# Mutations in a minibinder against ribosomal RNA small subunit methyltransferase A

The target is ribosomal RNA small subunit methyltransferase A from Alphaproteobacteria.

Target sequence: MNLNHLPSLRETIDQHGLMAKKSLGQNFLLNMDTVRKIARSAGNLNGITVIEVGPGPGGLTRALLEAGAEKIIAIEHDPRCVLALQDLIAEANGNLEVIQADALTISPQDLVQGPIKIVANLPYNVGTPLLIKWLHKLSNIQSMTLMFQKEVALRIVAKTRTADYGRLSVLCQYLTTVSKVFDLPPGAFSPPPKVTSSVVHLIPKSLSAENLSLTPHIERLTHAAFGQRRKMIRSSLSSVLTQEQILENNIPVTARAEELTLDQYSRLAKTIQKLFFEL

Starting binder sequence: DEEDRRFDAVMAREALILKLQKVESEEEVRRILERYYAYFASRGNRYMAELFRGLLEEENIARVREIASGGSEEERRRDLARFFNEFVEEFNS

In silico complex, binder last:
């Protein structure tokens, strides 16, 4: 799709008075080479509905249309951005729909019956809650391509026995194959944020229904363990498991939260689930 | 903390619903709930122990038995999930 006759993103911002609002956490992606790289990171879009969260003035939206997206449903809370996107909607010939809504109130998985890919430049205070919400309902999601502060991205992809390994690491990596694709300097955004951002790509795993059902137990375990990070798990997990139950899984009770692998957390989760079924 | 409460309630819910949707008497409901109460009490989990003590009130036992006696398996699970979630929300208020 050729969009070259549309106003530039800068011109669109000027025409619609789109001053980025700190209360909304807005940092707009205005460099077309950058947004095209992000769109390529989402992979093949053929036969897939793209759910874009937070399109803003439409930079990444344009890149997705150029990449051949046949259907984009964009969720935008800011009514100024919804209005600014009307010219792009007209040029997209039915390939772009914009829903004015708070993304926290929308289940992107329910917007269409077929496969979706989620692509988002999220306000940093909302990005992690949204990711966690989406991770609990991965049904027709093929992938998520999301921008985070680099420190958050490092926690998503962190390995055991590192400072960044935590609850988010375990949850994301249990449910998805994660990668940090590339960094975005502050200058890629307008206004620039204070820190480097990263593009993270998450591909849902094909977990059995049984293994998927362990997720809330894994979340409880990591919440307890990482909430008392300096304590041994015999202490931090005592409200849910006995020492004997931990030892039966060949896990030392003297370990700390960051020392447990995904497999070890999942084995403890199975023990909890079995316990609750047998009570 | 509030996040612990949410996780604890969610963690027990699936197993509890599957057990309760098959009960044939109020005595069976009571027995199941008492085992969960005893477990969480033995772990020092005061929040969950008190939650189950509340579920053990006669009106709640009767309501669970009523849900389990009607409808399809899917309807029983859905209605138990709704009952449990509403109870937890009220308990936390």

All structures and binding changes described here are computational predictions, unconfirmed by measurement.

## M11A and R35E

Introduced into this binder, M11A and R35E together are a large predicted setback for binding. In the starting design, Met11 on binder helix 1 rests against the target's His217, Arg220 and Phe276. Arg35, on binder helix 2, touches the target's Leu279 and hydrogen-bonds to its backbone.

The variant cannot be placed reliably on the target, so its contacts are unknown. Alanine probably leaves a hollow where methionine sat, and a glutamate side chain cannot donate arginine's hydrogen bond. Either could be responsible, and neither is kept.

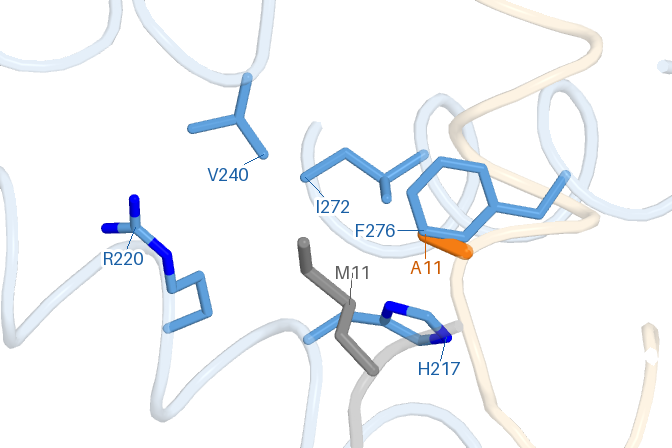
M11A, overlaid on the earlier design's pose, with the old side chain gray, the new one orange, and target residues including His217, Arg220 and Phe276 blue. Throughout, dashed lines are the polar contacts of just the one model drawn; the text counts only contacts that most of the models share.

## Y39Q

Compared with the best design so far, Y39Q is predicted to bind far more weakly. Tyr39 on binder helix 2 lies against the target's Leu275, Phe276 and Leu279 and hydrogen-bonds to the backbone of target Val240. No dependable complex emerges with glutamine. It can still form hydrogen bonds, so the likelier problem is losing a broad aromatic ring from a hydrophobic patch. Tyrosine stays.

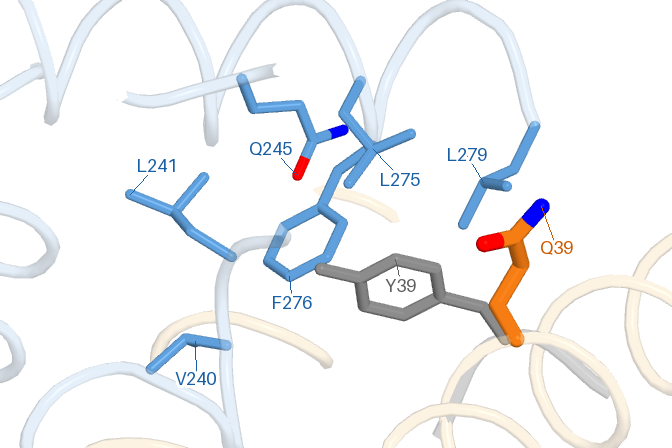
Y39Q, overlaid on the earlier design's pose, with target residues including Val240, Leu275, Phe276 and Leu279.

## K22A

Within the binder, the K22A mutation increases predicted affinity for the target. Position 22 lies in a binder loop, where neither lysine nor alanine makes lasting contact with the target, so the contacts do not explain the gain. This variant becomes the best design so far.

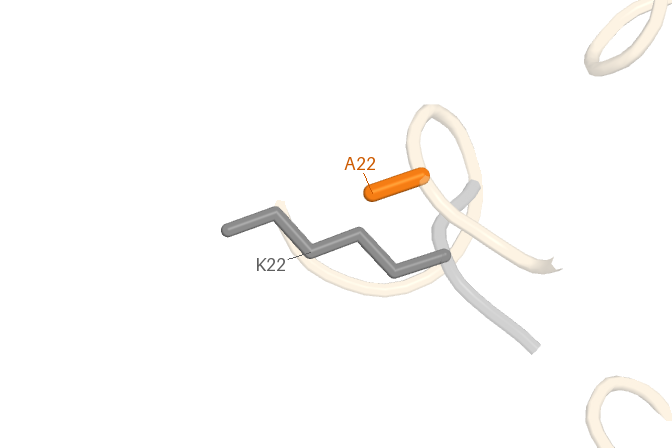
K22A, with no target residue near enough to be drawn.

## F7L and E14A

What F7L and E14A produce is essentially unaltered predicted binding. On binder helix 1, Leu7 meets the same target residues as Phe7: Glu219, Arg220 and His223. This suggests that the packing there needs no aromatic ring. The binder's Glu14 only grazes target Ser213 and Gln273, and alanine gives up that touch, while binder Lys19 stops resting on target Phe277. The pair is not carried forward.

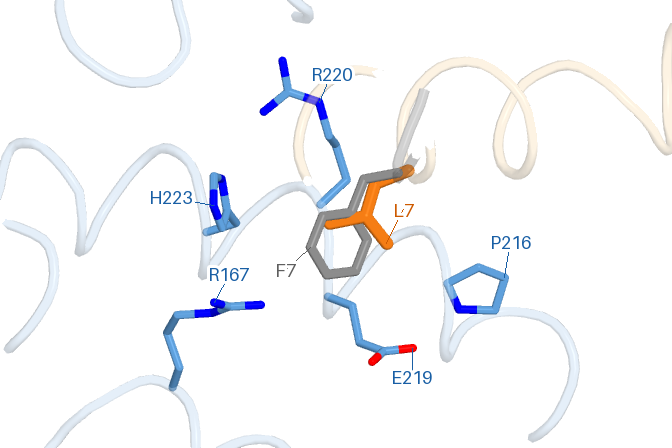
F7L, with target residues including Glu219, Arg220 and His223.

## F40W

Following F40W, the target is expected to be bound far worse than by the best design so far. Phe40 on binder helix 2 sits against the target's Phe276, whereas the tryptophan variant has no trustworthy bound arrangement. Both side chains are aromatic, so the inference is that the larger double ring does not fit. Phenylalanine is retained.

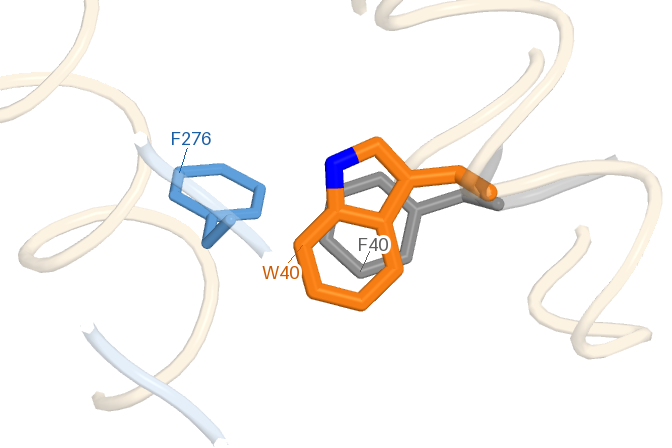
F40W beside the target's Phe276.

## E3R and A15L

Introduced together into binder helix 1, E3R and A15L are a major setback for modelled binding. The binder's Glu3 forms a salt bridge with target Arg167 and both touches and hydrogen-bonds to target His223. The binder's Ala15 fits against target Phe276 and Phe277.

How the variant would sit on the target is uncertain. Arginine could repel target Arg167, and leucine could crowd the two rings, but this pairing cannot separate those effects. Both mutations are dropped.

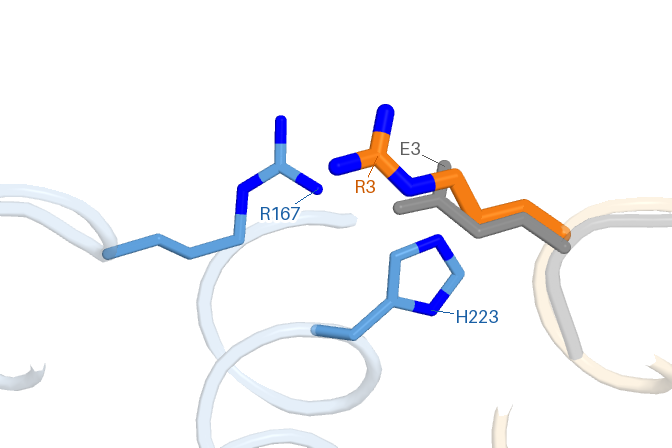
E3R with the target's Arg167 and His223.

## E3K and D4H

Set against the best design so far, E3K with D4H is roughly equivalent in predicted binding. On binder helix 1, Lys3 still touches target His223, but it places a positive charge near target Arg167 where there was a salt bridge. The binder's Asp4 had a salt bridge to target Arg220 and a hydrogen bond to target His223; histidine simply leans on both.

Gains on helix 2 may compensate: binder Tyr39 hydrogen-bonds to the backbone of target Val240, and binder Arg43 meets target Ser239 and Thr242. Tolerance of a positive charge at position 3 also casts suspicion on A15L in the previous variant, without proving it responsible. Neither E3K nor D4H is kept.

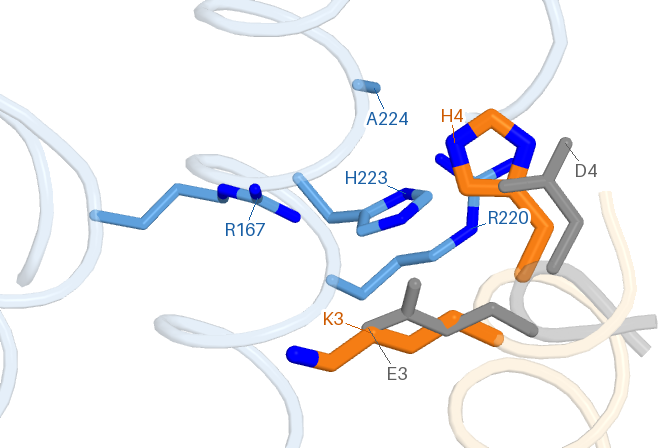
E3K and D4H with the target's Arg167, Arg220, His223 and Ala224.

## D8K

Within the binder, D8K sharply decreases computed affinity for the target. Asp8 on binder helix 1 forms a salt bridge with target Arg220. Lysine still touches that arginine but brings a like charge beside it, and the salt bridge from binder Asp4 disappears too.

New contacts elsewhere, such as binder Ala12 against target Phe276, do not make up the difference. The likely lesson is that target Arg220 needs an acidic partner: D4H leaves binder Asp8 available, whereas D8K breaks both pairings. Aspartate stays.

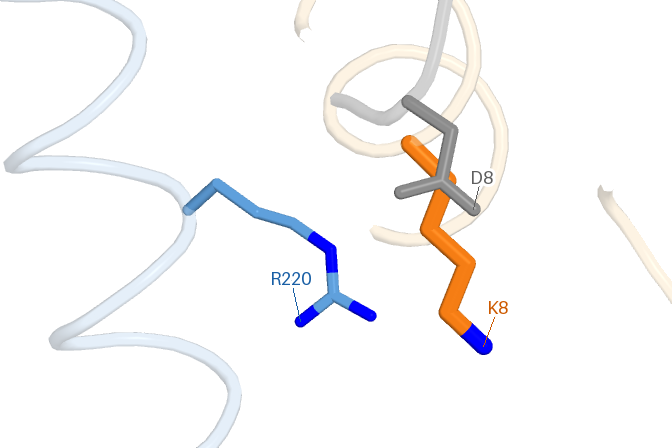
D8K beside the target's Arg220.

## V10I and I17V

What V10I and I17V produce is much tighter predicted binding. Both lie on binder helix 1. Val10 only brushes the target's Pro216, while isoleucine, one carbon larger, settles against its ring. Neither residue at binder position 17 keeps contact with the target.

The surrounding interface shifts as well. Binder Asp1 and Glu14 gain hydrogen bonds to target His223 and Ser213, respectively, and binder Phe7 trades target His223 for Pro216. Binder Lys19 and Tyr39 lose their respective packing against target Phe277 and Phe276. Better hydrophobic cover of the proline is a plausible explanation, although neither mutation is tested alone. Both join K22A in the best design so far.

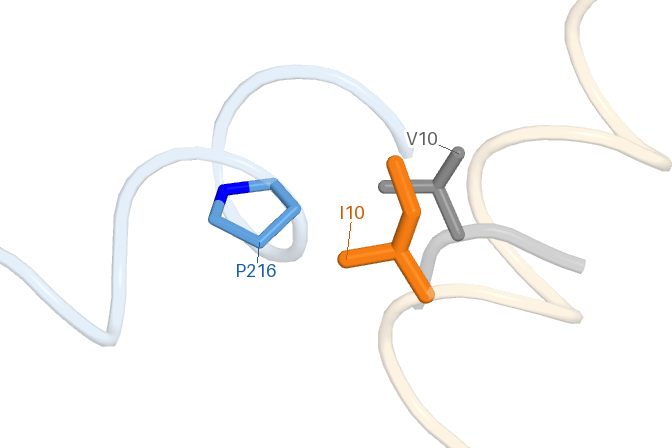
V10I beside the target's Pro216.

## A12E

Following A12E, the target is predicted to be held far less well than by the best design so far. Ala12 on binder helix 1 lightly touches target Phe276, and the glutamate variant yields no reliable complex. A longer, charged side chain is probably hard to accommodate beside this nonpolar ring, so even a faint contact can mark a restrictive position. Alanine is retained.

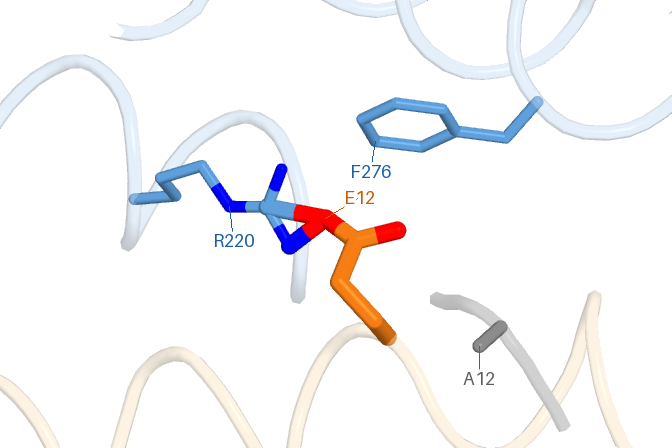
A12E with the target's Arg220 and Phe276.

## E14S

Introduced into this binder, E14S is an approximately neutral change for predicted binding. In the best design so far, Glu14 on binder helix 1 hydrogen-bonds to the target's Ser213, His217 and Gln273, while serine makes no persistent contact. Nearby, target Phe277 gains packing from binder Lys19 and loses it from binder Ala15. The hydrogen bonds apparently add little, perhaps because water can satisfy the same groups. The mutation is not adopted.

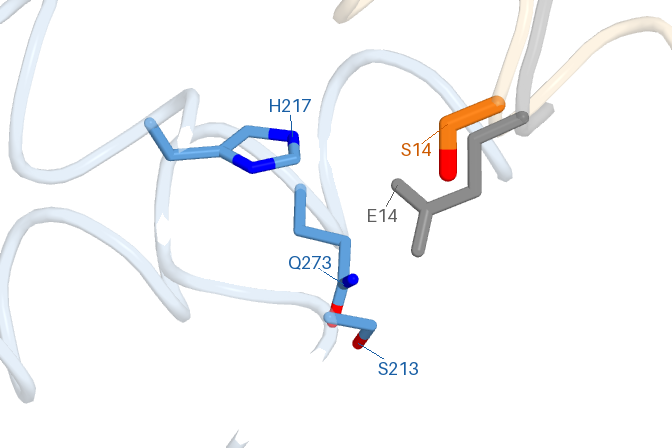
E14S with the target's Ser213, His217 and Gln273.

## E3D and E14D

Relative to the best design so far, E3D with E14D is about equal in computed affinity. Each shortens an acidic side chain on binder helix 1. Asp3 keeps the salt bridge to target Arg167 and still touches target His223, though without the hydrogen bond. Binder Asp14 loses glutamate's hydrogen bonds and merely skims target Pro216 and Phe277, while binder Phe7 comes away from that proline. These hydrogen bonds again look dispensable, but the pair is not kept.

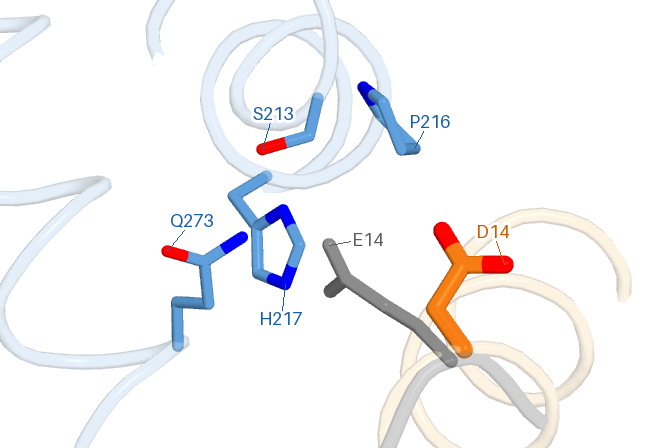
E14D with the target's Ser213, Pro216, His217 and Gln273.

## M11L

Within the binder, M11L decreases predicted affinity for the target. Met11 on binder helix 1 reaches among the target's His217, Arg220, Ile272 and Phe276. Leucine keeps most of these neighbors but exchanges target Ile272 for Pro216. Binder Phe7 and Ile10 both lose their hold on that proline, and binder Glu14 loses its bond to target Ser213, although binder Tyr39 gains one to the backbone of target Val240.

Branched leucine probably reaches less deeply than flexible methionine and disturbs the adjacent packing. Methionine stays.

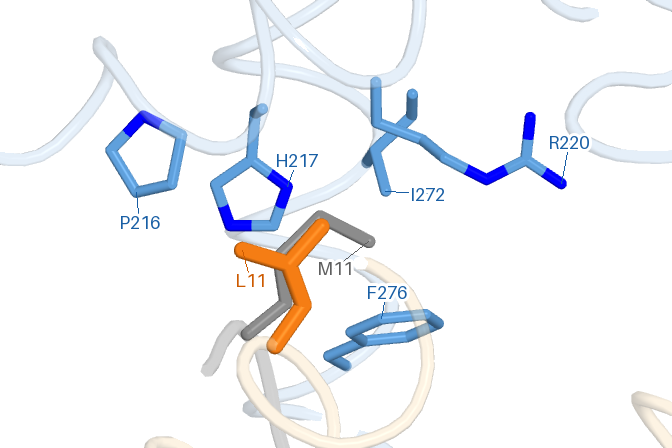
M11L with the target's Pro216, His217, Arg220, Ile272 and Phe276.

## F7L and E14D

What F7L and E14D produce together is tighter modelled binding. On binder helix 1, Leu7 preserves phenylalanine's contacts with target Pro216, Glu219 and Arg220, while Asp14 gives up glutamate's hydrogen bonds and just grazes target Pro216. Binder Lys19 replaces binder Ala15 against target Phe277. Binder Glu3 loses its hydrogen bond to target His223 and approaches the like-charged target Glu219.

These contacts offer no clear reason for the gain. Each mutation has appeared in a neutral pair, F7L before V10I and I17V were present, so the benefit may depend on context and cannot be assigned to either alone. Both are carried forward.

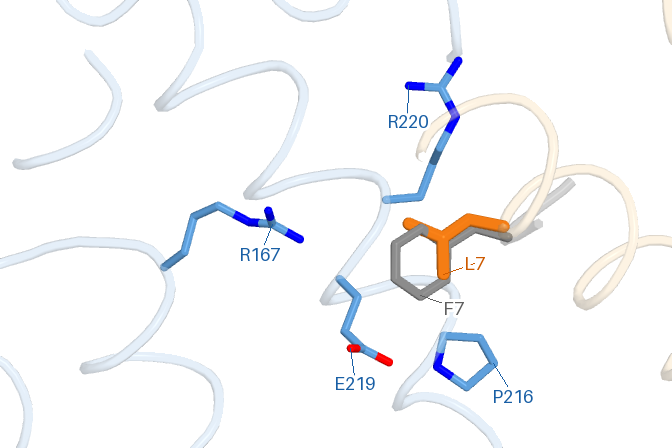
F7L with the target's Arg167, Pro216, Glu219 and Arg220.

## The resulting design

The best design overall carries F7L, V10I, E14D, I17V and K22A. It is predicted to bind far better than the starting design, and its interface is modelled with confidence.

Final binder sequence: DEEDRRLDAIMARDALVLKLQAVESEEEVRRILERYYAYFASRGNRYMAELFRGLLEEENIARVREIASGGSEEERRRDLARFFNEFVEEFNS

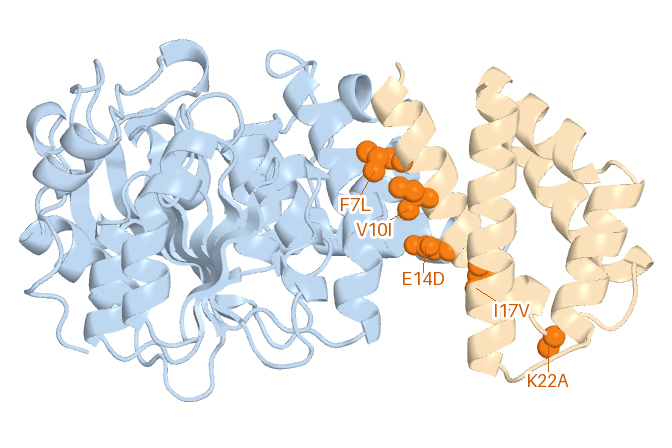
The whole final complex, with the target pale blue, the binder pale orange, and side chains that differ from the start as orange spheres.

## What this target wants from a binder

The predictions favor a close hydrophobic fit around the target's Leu275, Phe276, Phe277 and Leu279. On the binder, that means tyrosine at 39, phenylalanine at 40, and small alanines at 12 and probably 15. Binder Leu18 adds packing, while binder Lys19, Arg35, Tyr36 and Arg43 hydrogen-bond to the target's backbone, though none of these is varied alone.

Around the target's Pro216 and Arg220, the favored binder has a long, flexible methionine at 11, an acidic aspartate at 8, and aliphatic side chains at 7 and 10, the last two supported only in paired mutations. Binder positions 3 and 4 supply salt bridges but appear more forgiving, and position 14 tolerates several shorter side chains.

The predictions argue against a positive charge at binder position 8, glutamate at 12, leucine at 11, glutamine at 39 and tryptophan at 40. They also disfavor M11A with R35E and E3R with A15L, where the individual contributions remain unresolved.